Engineer: The target is a Paenibacillus helix-turn-helix protein, possibly one domain of it: MYVLNVTAVDKNTFSLSEARDRKGMTIAEASNALNISAEELVTYERDSSEMGFKLAIKMGELYSLPLHKMDFSE

The starting minibinder has 83 residues: DEDEEEAIEKAEKLARLFVKDDDNEEEVEEDFRQFLRVLFKIFGIPPFEIPLSKEEIKEFKEKLKKNPENVIEVFKEIIKKAQ

The predicted pose of the binder on its target:
Amino acid sequence: MYVLNVTAVDKNTFSLSEARDRKGMTIAEASNALNISAEELVTYERDSSEMGFKLAIKMGELYSLPLHKMDFSE
Amino acid sequence: DEDEEEAIEKAEKLARLFVKDDDNEEEVEEDFRQFLRVLFKIFGIPPFEIPLSKEEIKEFKEKLKKNPENVIEVFKEIIKKAQ
Repeated sequence: MYVLNVTAVDKNTFSLSEARDRKGMTIAEASNALNISAEELVTYERDSSEMGFKLAIKMGELYSLPLHKMDFSE
Repeated sequence: DEDEEEAIEKAEKLARLFVKDDDNEEEVEEDFRQFLRVLFKIFGIPPFEIPLSKEEIKEFKEKLKKNPENVIEVFKEIIKKAQ
């Protein structure tokens, strides 16, 4: 079995709501920019299990945060 | 140090998001390459070009749909193919 070389994991990660707050965006502003409903965004911030990868990419771009620093809760 | 276990968990979560997307044939290659770029960052590996056909990418995505925990084996296979 190959062992992947892993350096120290960045413990400075952000939940989806923390990432949005860090950018200073309201739910209304973020959901409009992401082209989803405010209710959908609140749902994903609470539980991202039904969210797709393309939306995650848009969130990282909108919040100026690399995806490996975002915590996708289930 | 269990940094590897934490990276594996992040990769598995990312794979679950990736398999939720329905992609058309034209987009699947670029979407998969973006997914790989995030995996490179999760594991701290400098990115490199990997020649993958559309058929190979579809096969890998099907493995991930079957079980997103396969992401580690898929990632290792892709790295091995680059050699």

Where do they meet?

Analyst: Binder Leu14, Leu17, Phe18, Gln34 and Phe35, on helices 1 and 2, surround target Phe53. Binder Phe43 and Phe75 rest against target Leu4, and salt bridges reach target Glu50, Lys54, Asp71 and Glu74. All structures and binding effects here are computed, not measured. Each round builds on the baseline, the best design so far.

Engineer: True or false: p.Lys20Arg/p.Lys41Thr/p.Lys80Trp is predicted to bind less tightly than the start.

Analyst: True, predicted binding weakens. Arg20 keeps the salt bridge to target Glu50, Thr41 still touches target His68, and Trp80 makes no lasting contact. The contacts don't explain the loss.

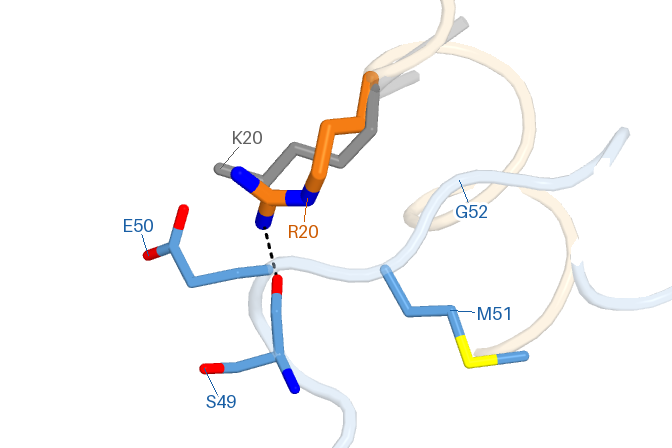
The swap p.Lys20Arg, old side chain gray and new orange, beside target Ser49, Glu50 and Met51 in blue. Throughout, dashed lines are the polar contacts of just the one model drawn; the text goes by what most predictions agree on, which may be fewer bonds.

Engineer: Tell me what p.Lys13Arg/p.Leu17Lys/p.Val38Thr does to affinity.

Analyst: It raises predicted affinity and becomes the baseline. On helix 1, Lys17 keeps leucine's packing and backbone hydrogen bond with target Phe53, adding hydrogen bonds to target Ser48 and a salt bridge to Glu74. A greasy stem with a charged tip seems to suit this spot. Arg13 adds a bond to the target's Phe72 backbone, and Thr38 reaches target His68, so no swap earns sole credit.

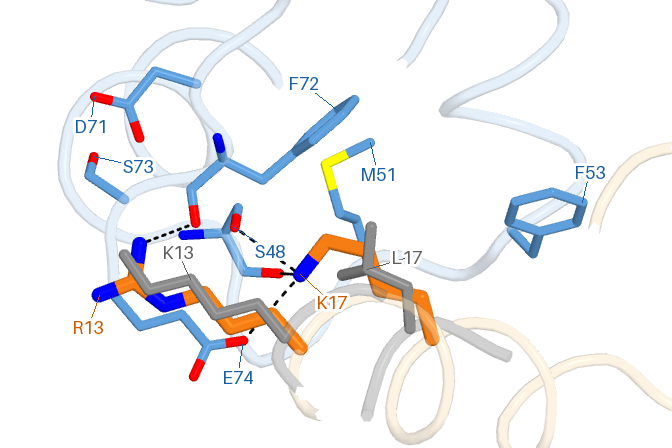
The swaps p.Leu17Lys/p.Lys13Arg with target Ser48, Phe53, Asp71, Phe72 and Glu74.

Engineer: Is binding enhanced by p.Glu4Lys/p.Leu14Trp/p.Lys17Tyr/p.Lys76Ile?

Analyst: No, predicted binding is greatly diminished, with no reliable placement of the binder. Large rings at binder positions 14 and 17 may crowd target Phe53 and Phe72, where slimmer chains fit.

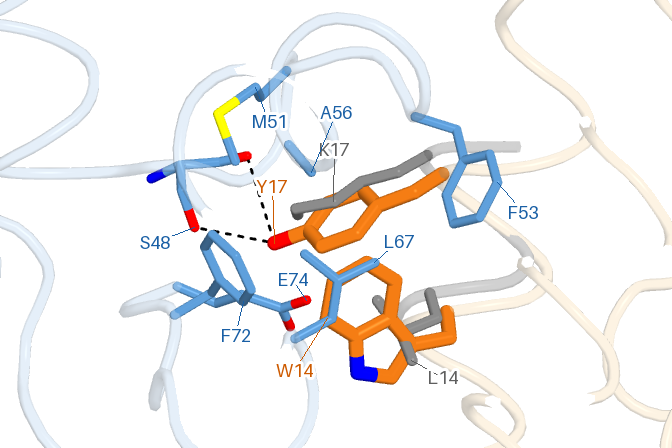
The swaps p.Lys17Tyr/p.Leu14Trp with target Ser48, Phe53 and Phe72.

Engineer: Is binding lower or higher after p.Lys10Gln/p.Asp21Gly/p.Phe43Leu?

Analyst: Much lower in the prediction, and the arrangement is uncertain. In the baseline, loop residue Asp21 hydrogen-bonds to the target backbone at Phe53 and Lys54, while Phe43 covers target Leu4 and Val6. Shrinking both plausibly loosens two separate anchors.

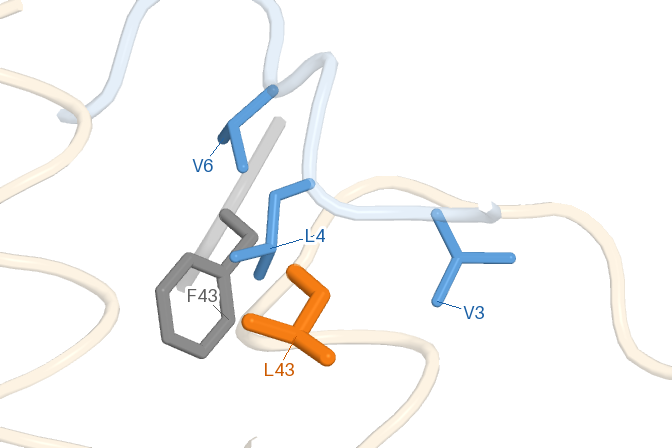
The swap p.Phe43Leu with target Val3, Leu4 and Val6.

Engineer: Is the binder improved by p.Glu6Lys/p.Lys17Leu/p.Gly44Leu?

Analyst: It appears not; predicted binding worsens. Leu17 still packs but cannot make lysine's bonds to target Ser48 and Glu74. Reversing the charge at binder position 6 removes a salt bridge to target Lys11. Leu44's new contact with target Ala8 apparently doesn't compensate.

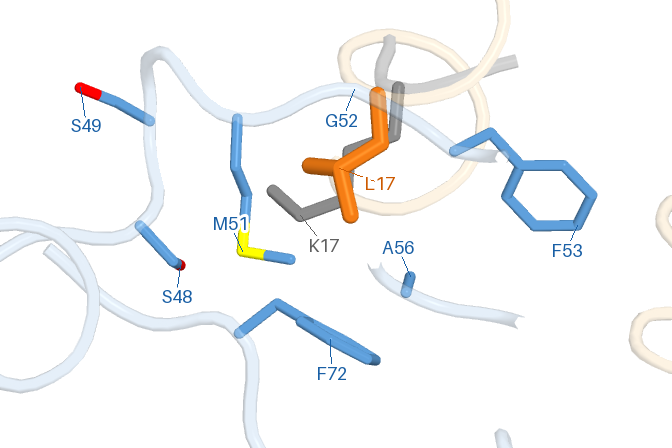
The swap p.Lys17Leu with target Ser48, Met51, Phe53 and Phe72.

Engineer: Evaluate p.Glu4Val/p.Asp31Val/p.Phe43Tyr against the baseline.

Analyst: It probably underperforms by a wide margin, and no trustworthy complex emerges. Val31 cannot keep the salt bridge to target Lys54, and Tyr43 may push a hydroxyl against the target's nonpolar Leu4 and Val6.

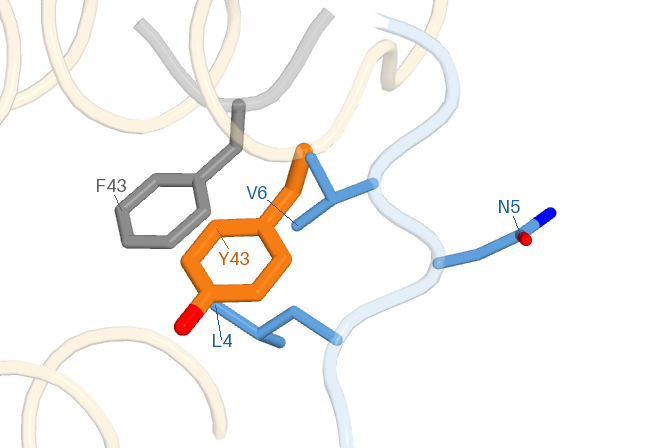
The swap p.Phe43Tyr, laid onto the baseline's pose, with target Leu4, Asn5 and Val6.

Engineer: True or false: p.Phe18His/p.Lys20Met/p.Glu27Arg is expected to bind less tightly.

Analyst: True, predicted binding is far weaker, and the docking is unresolved. Histidine makes a partner of target Phe53 more polar, while the other swaps remove the charges that pair with target Glu50 and Lys54. Any of these could matter.

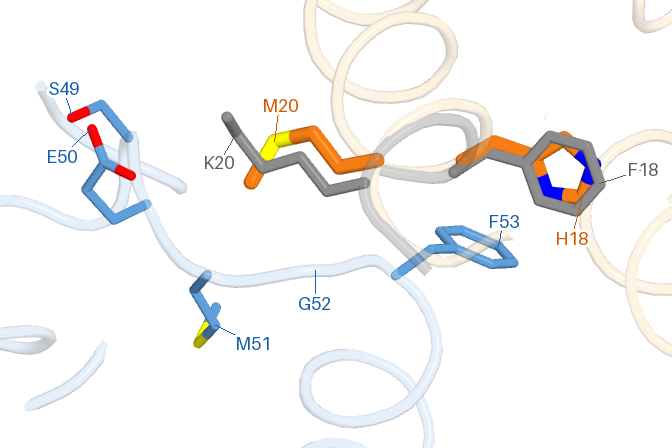
The swaps p.Lys20Met/p.Phe18His with target Glu50 and Phe53.

Engineer: What does p.Ile8Arg/p.Asp31Asn/p.Lys41Ala do to affinity?

Analyst: It leaves predicted affinity about unchanged, so the baseline stays. On helix 2, Asn31 gives up the salt bridge to target Lys54, suggesting that pairing is dispensable. Ala41 still touches target His68, and binder position 8 remains without a steady partner.

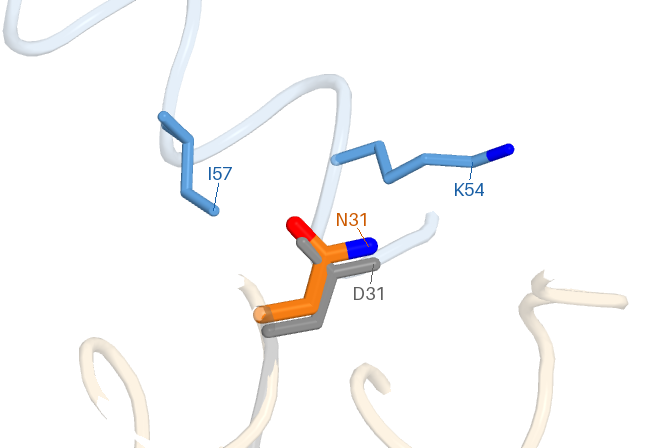
The swap p.Asp31Asn with target Lys54 and Ile57.

Engineer: Does p.Glu4Met/p.Arg13His/p.Lys17Met/p.Asp21Tyr enhance binding?

Analyst: No, modelled binding falls sharply. His13 loses the salt bridge to target Asp71, Met17 the bonds to target Ser48 and Glu74, and Tyr21 those to the target's Phe53 and Lys54 backbone. Met4 gains packing on target Leu4 and Val6, and Tyr21 bonds to the target's Glu50 backbone, seemingly a poor exchange.

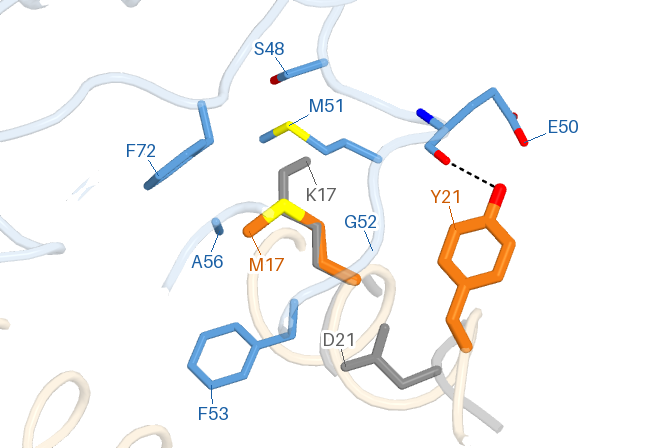
The swaps p.Lys17Met/p.Asp21Tyr with target Ser48, Glu50, Gly52 and Phe53.

Engineer: Is binding lower or higher with p.Lys20Ala/p.Phe35Leu/p.Lys41Arg/p.Ile72Pro?

Analyst: Far lower, as computed, with no dependable binding geometry. Ala20 cannot pair with target Glu50. Binder position 72 has no steady target contact, but proline there could disrupt helix 4. These effects can't be separated from the other swaps.

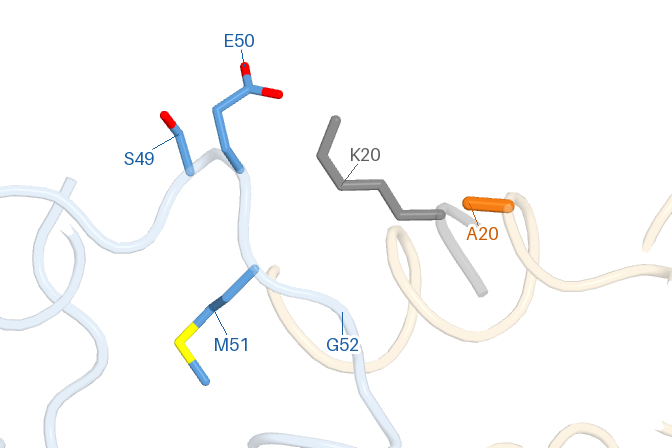
The swap p.Lys20Ala, laid onto the baseline's pose, with target Ser49, Glu50 and Met51.

Engineer: Does p.Glu6Ile/p.Arg16Gln/p.Asp21Gln improve the binder?

Analyst: Apparently not; predicted binding worsens greatly. Gln21 preserves the hydrogen bonds to the target backbone, but Ile6 forfeits the salt bridge to target Lys11, and binder positions 16 and 17 both let go of target Glu74. Lost charge pairing is a plausible cause.

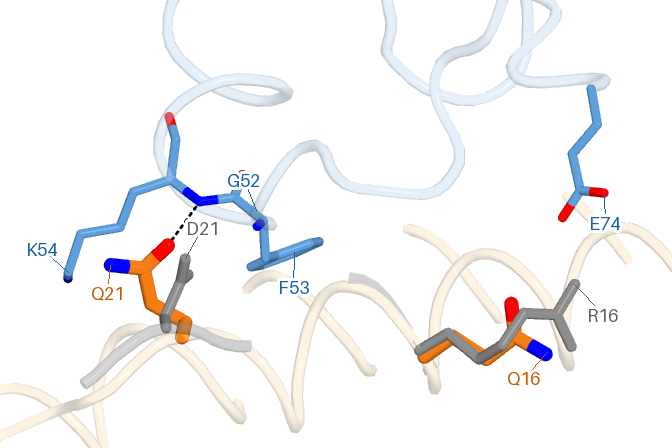
The swaps p.Asp21Gln/p.Arg16Gln with target Phe53, Lys54 and Glu74.

Engineer: How does p.Lys17Phe/p.Asp31Tyr/p.Lys41Thr compare with the baseline?

Analyst: It probably underperforms. Phe17 extends its packing to target Ala56 but drops the bonds to target Ser48 and Glu74. Tyr31 lies against target Lys54 and Ile57 without a salt bridge. Extra packing again seems not to replace polar contacts.

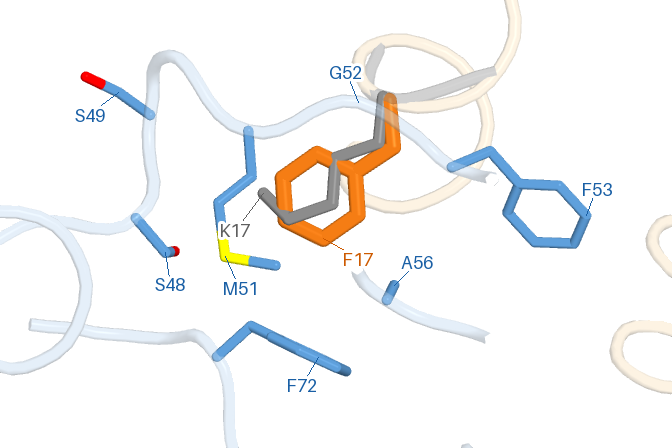
The swap p.Lys17Phe with target Ser48, Phe53, Ala56 and Phe72.

Engineer: True or false: p.Glu4Leu/p.Arg13Met/p.Arg16Tyr/p.Lys20Arg loosens predicted binding.

Analyst: True, it is predicted to bind far less tightly, and its position is unclear. Binder Arg13 and Arg16 pair with target Asp71 and Glu74 in the baseline, so neutral replacements likely match that acidic stretch poorly.

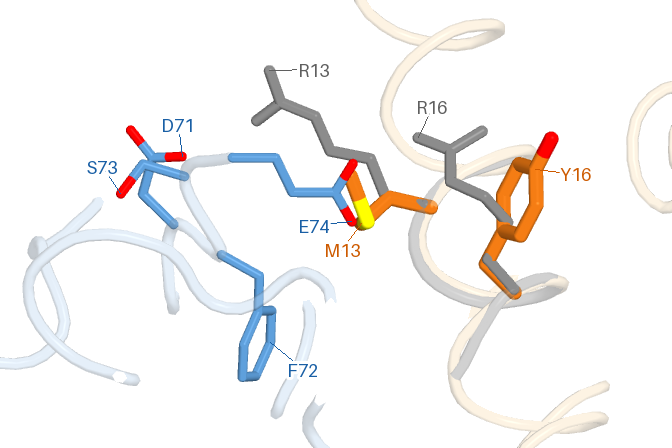
The swaps p.Arg13Met/p.Arg16Tyr, laid onto the baseline's pose, with target Asp71 through Glu74.

Engineer: Tell me what p.Glu4Leu/p.Arg16His/p.Lys20Tyr/p.Lys41Arg does to affinity.

Analyst: It lowers predicted affinity steeply. His16 loses target Glu74, and Tyr20 trades the salt bridge with target Glu50 for a bond to its backbone. This too suggests that this stretch of helix 1 needs positive charge.

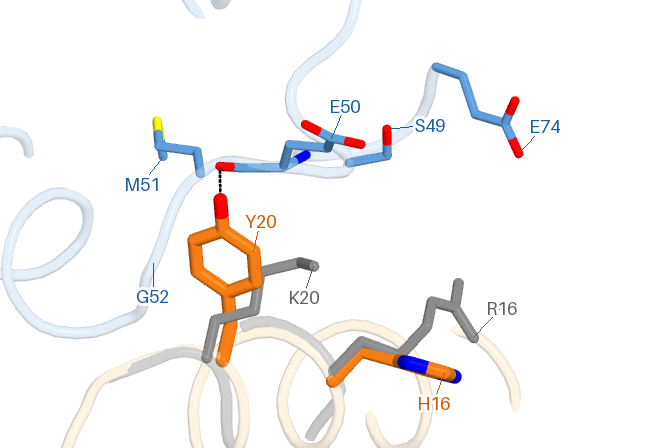
The swaps p.Lys20Tyr/p.Arg16His with target Glu50, Gly52 and Glu74.

Engineer: Is binding enhanced by p.Asp23Leu/p.Gln34Ile/p.Phe35Leu/p.Lys76Glu?

Analyst: Yes, predicted binding is enhanced, and this becomes the baseline. On helix 4, Glu76 hydrogen-bonds to the target backbone at Val3 and Leu4, replacing lysine's bond at Tyr2; a carboxylate suits exposed backbone amides. Ile34 and Leu35 maintain packing on target Phe53, and Leu23 only grazes target Lys54. Binder Glu27 loses its salt bridge to that lysine. Glu76 may contribute to the gain, but nothing isolates it.

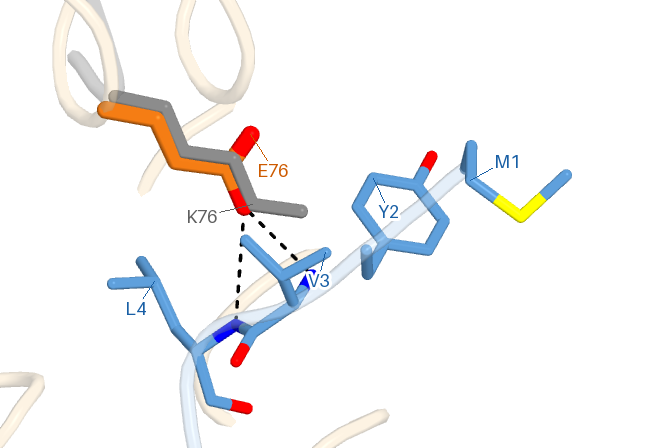
The swap p.Lys76Glu with target Tyr2, Val3 and Leu4.

Engineer: Is binding lower or higher after p.Asp31Asn/p.Lys41Ala/p.Ile79Val?

Analyst: Neither; predicted binding is essentially the same, and the baseline stands. Asn31 loses the salt bridge to target Lys54 while binder Glu27 regains one, perhaps compensating. Ala41 retains target His68, and Val79 sheds only a glancing contact with target Leu4. Binder Lys17 also loses its bridge to target Glu74, so that bond alone may not be decisive.

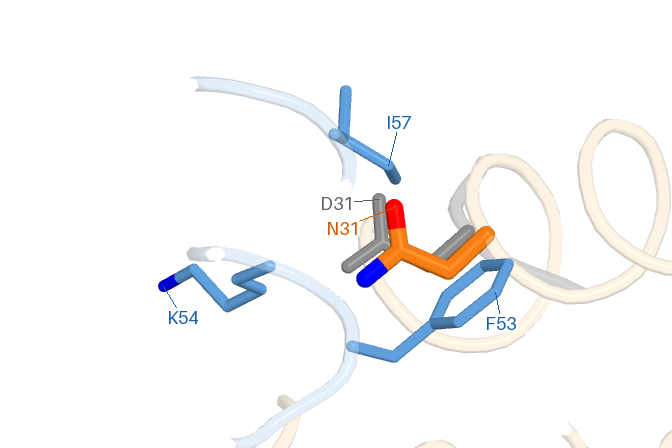
The swap p.Asp31Asn with target Phe53, Lys54 and Ile57.

Engineer: Which design is best overall?

Analyst: The one carrying p.Lys13Arg/p.Leu17Lys/p.Val38Thr and p.Asp23Leu/p.Gln34Ile/p.Phe35Leu/p.Lys76Glu. It is predicted to bind far better than the start, with a confidently modelled interface: DEDEEEAIEKAERLARKFVKDDLNEEEVEEDFRILLRTLFKIFGIPPFEIPLSKEEIKEFKEKLKKNPENVIEVFEEIIKKAQ

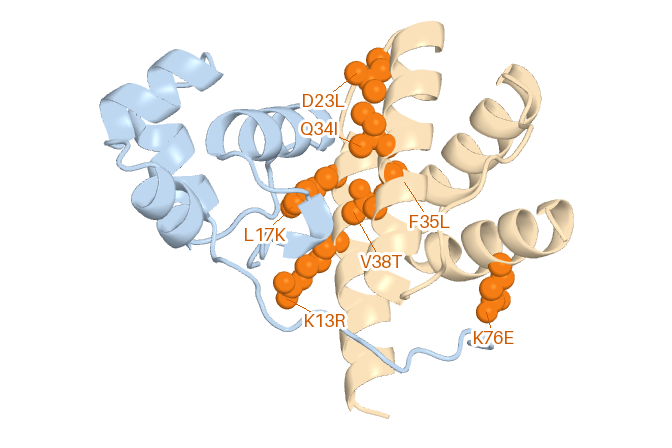
The final complex, target pale blue and binder pale orange, with side chains that differ from the start as orange spheres.

Engineer: What does this target want from a binder?

Analyst: The predictions favor positive side chains at binder positions 13, 16, 17 and 20, facing the region around target Glu50 and Glu74, with lysine at 17 both packing and hydrogen-bonding. They favor nonpolar residues at binder positions 14, 18, 34 and 35 around target Phe53, and phenylalanines at 43 and 75 against target Leu4. Binder Asp21 and Glu76 hold the target backbone, and Glu6 pairs with target Lys11. Binder positions 31 and 41 tolerate asparagine and alanine, respectively.

Since the swaps come in groups, each preference is an inference. The predictions argue against neutralizing helix 1's paired charges, putting aromatic or purely greasy residues at 17, giving up Asp21's backbone bonds, and placing proline inside helix 4.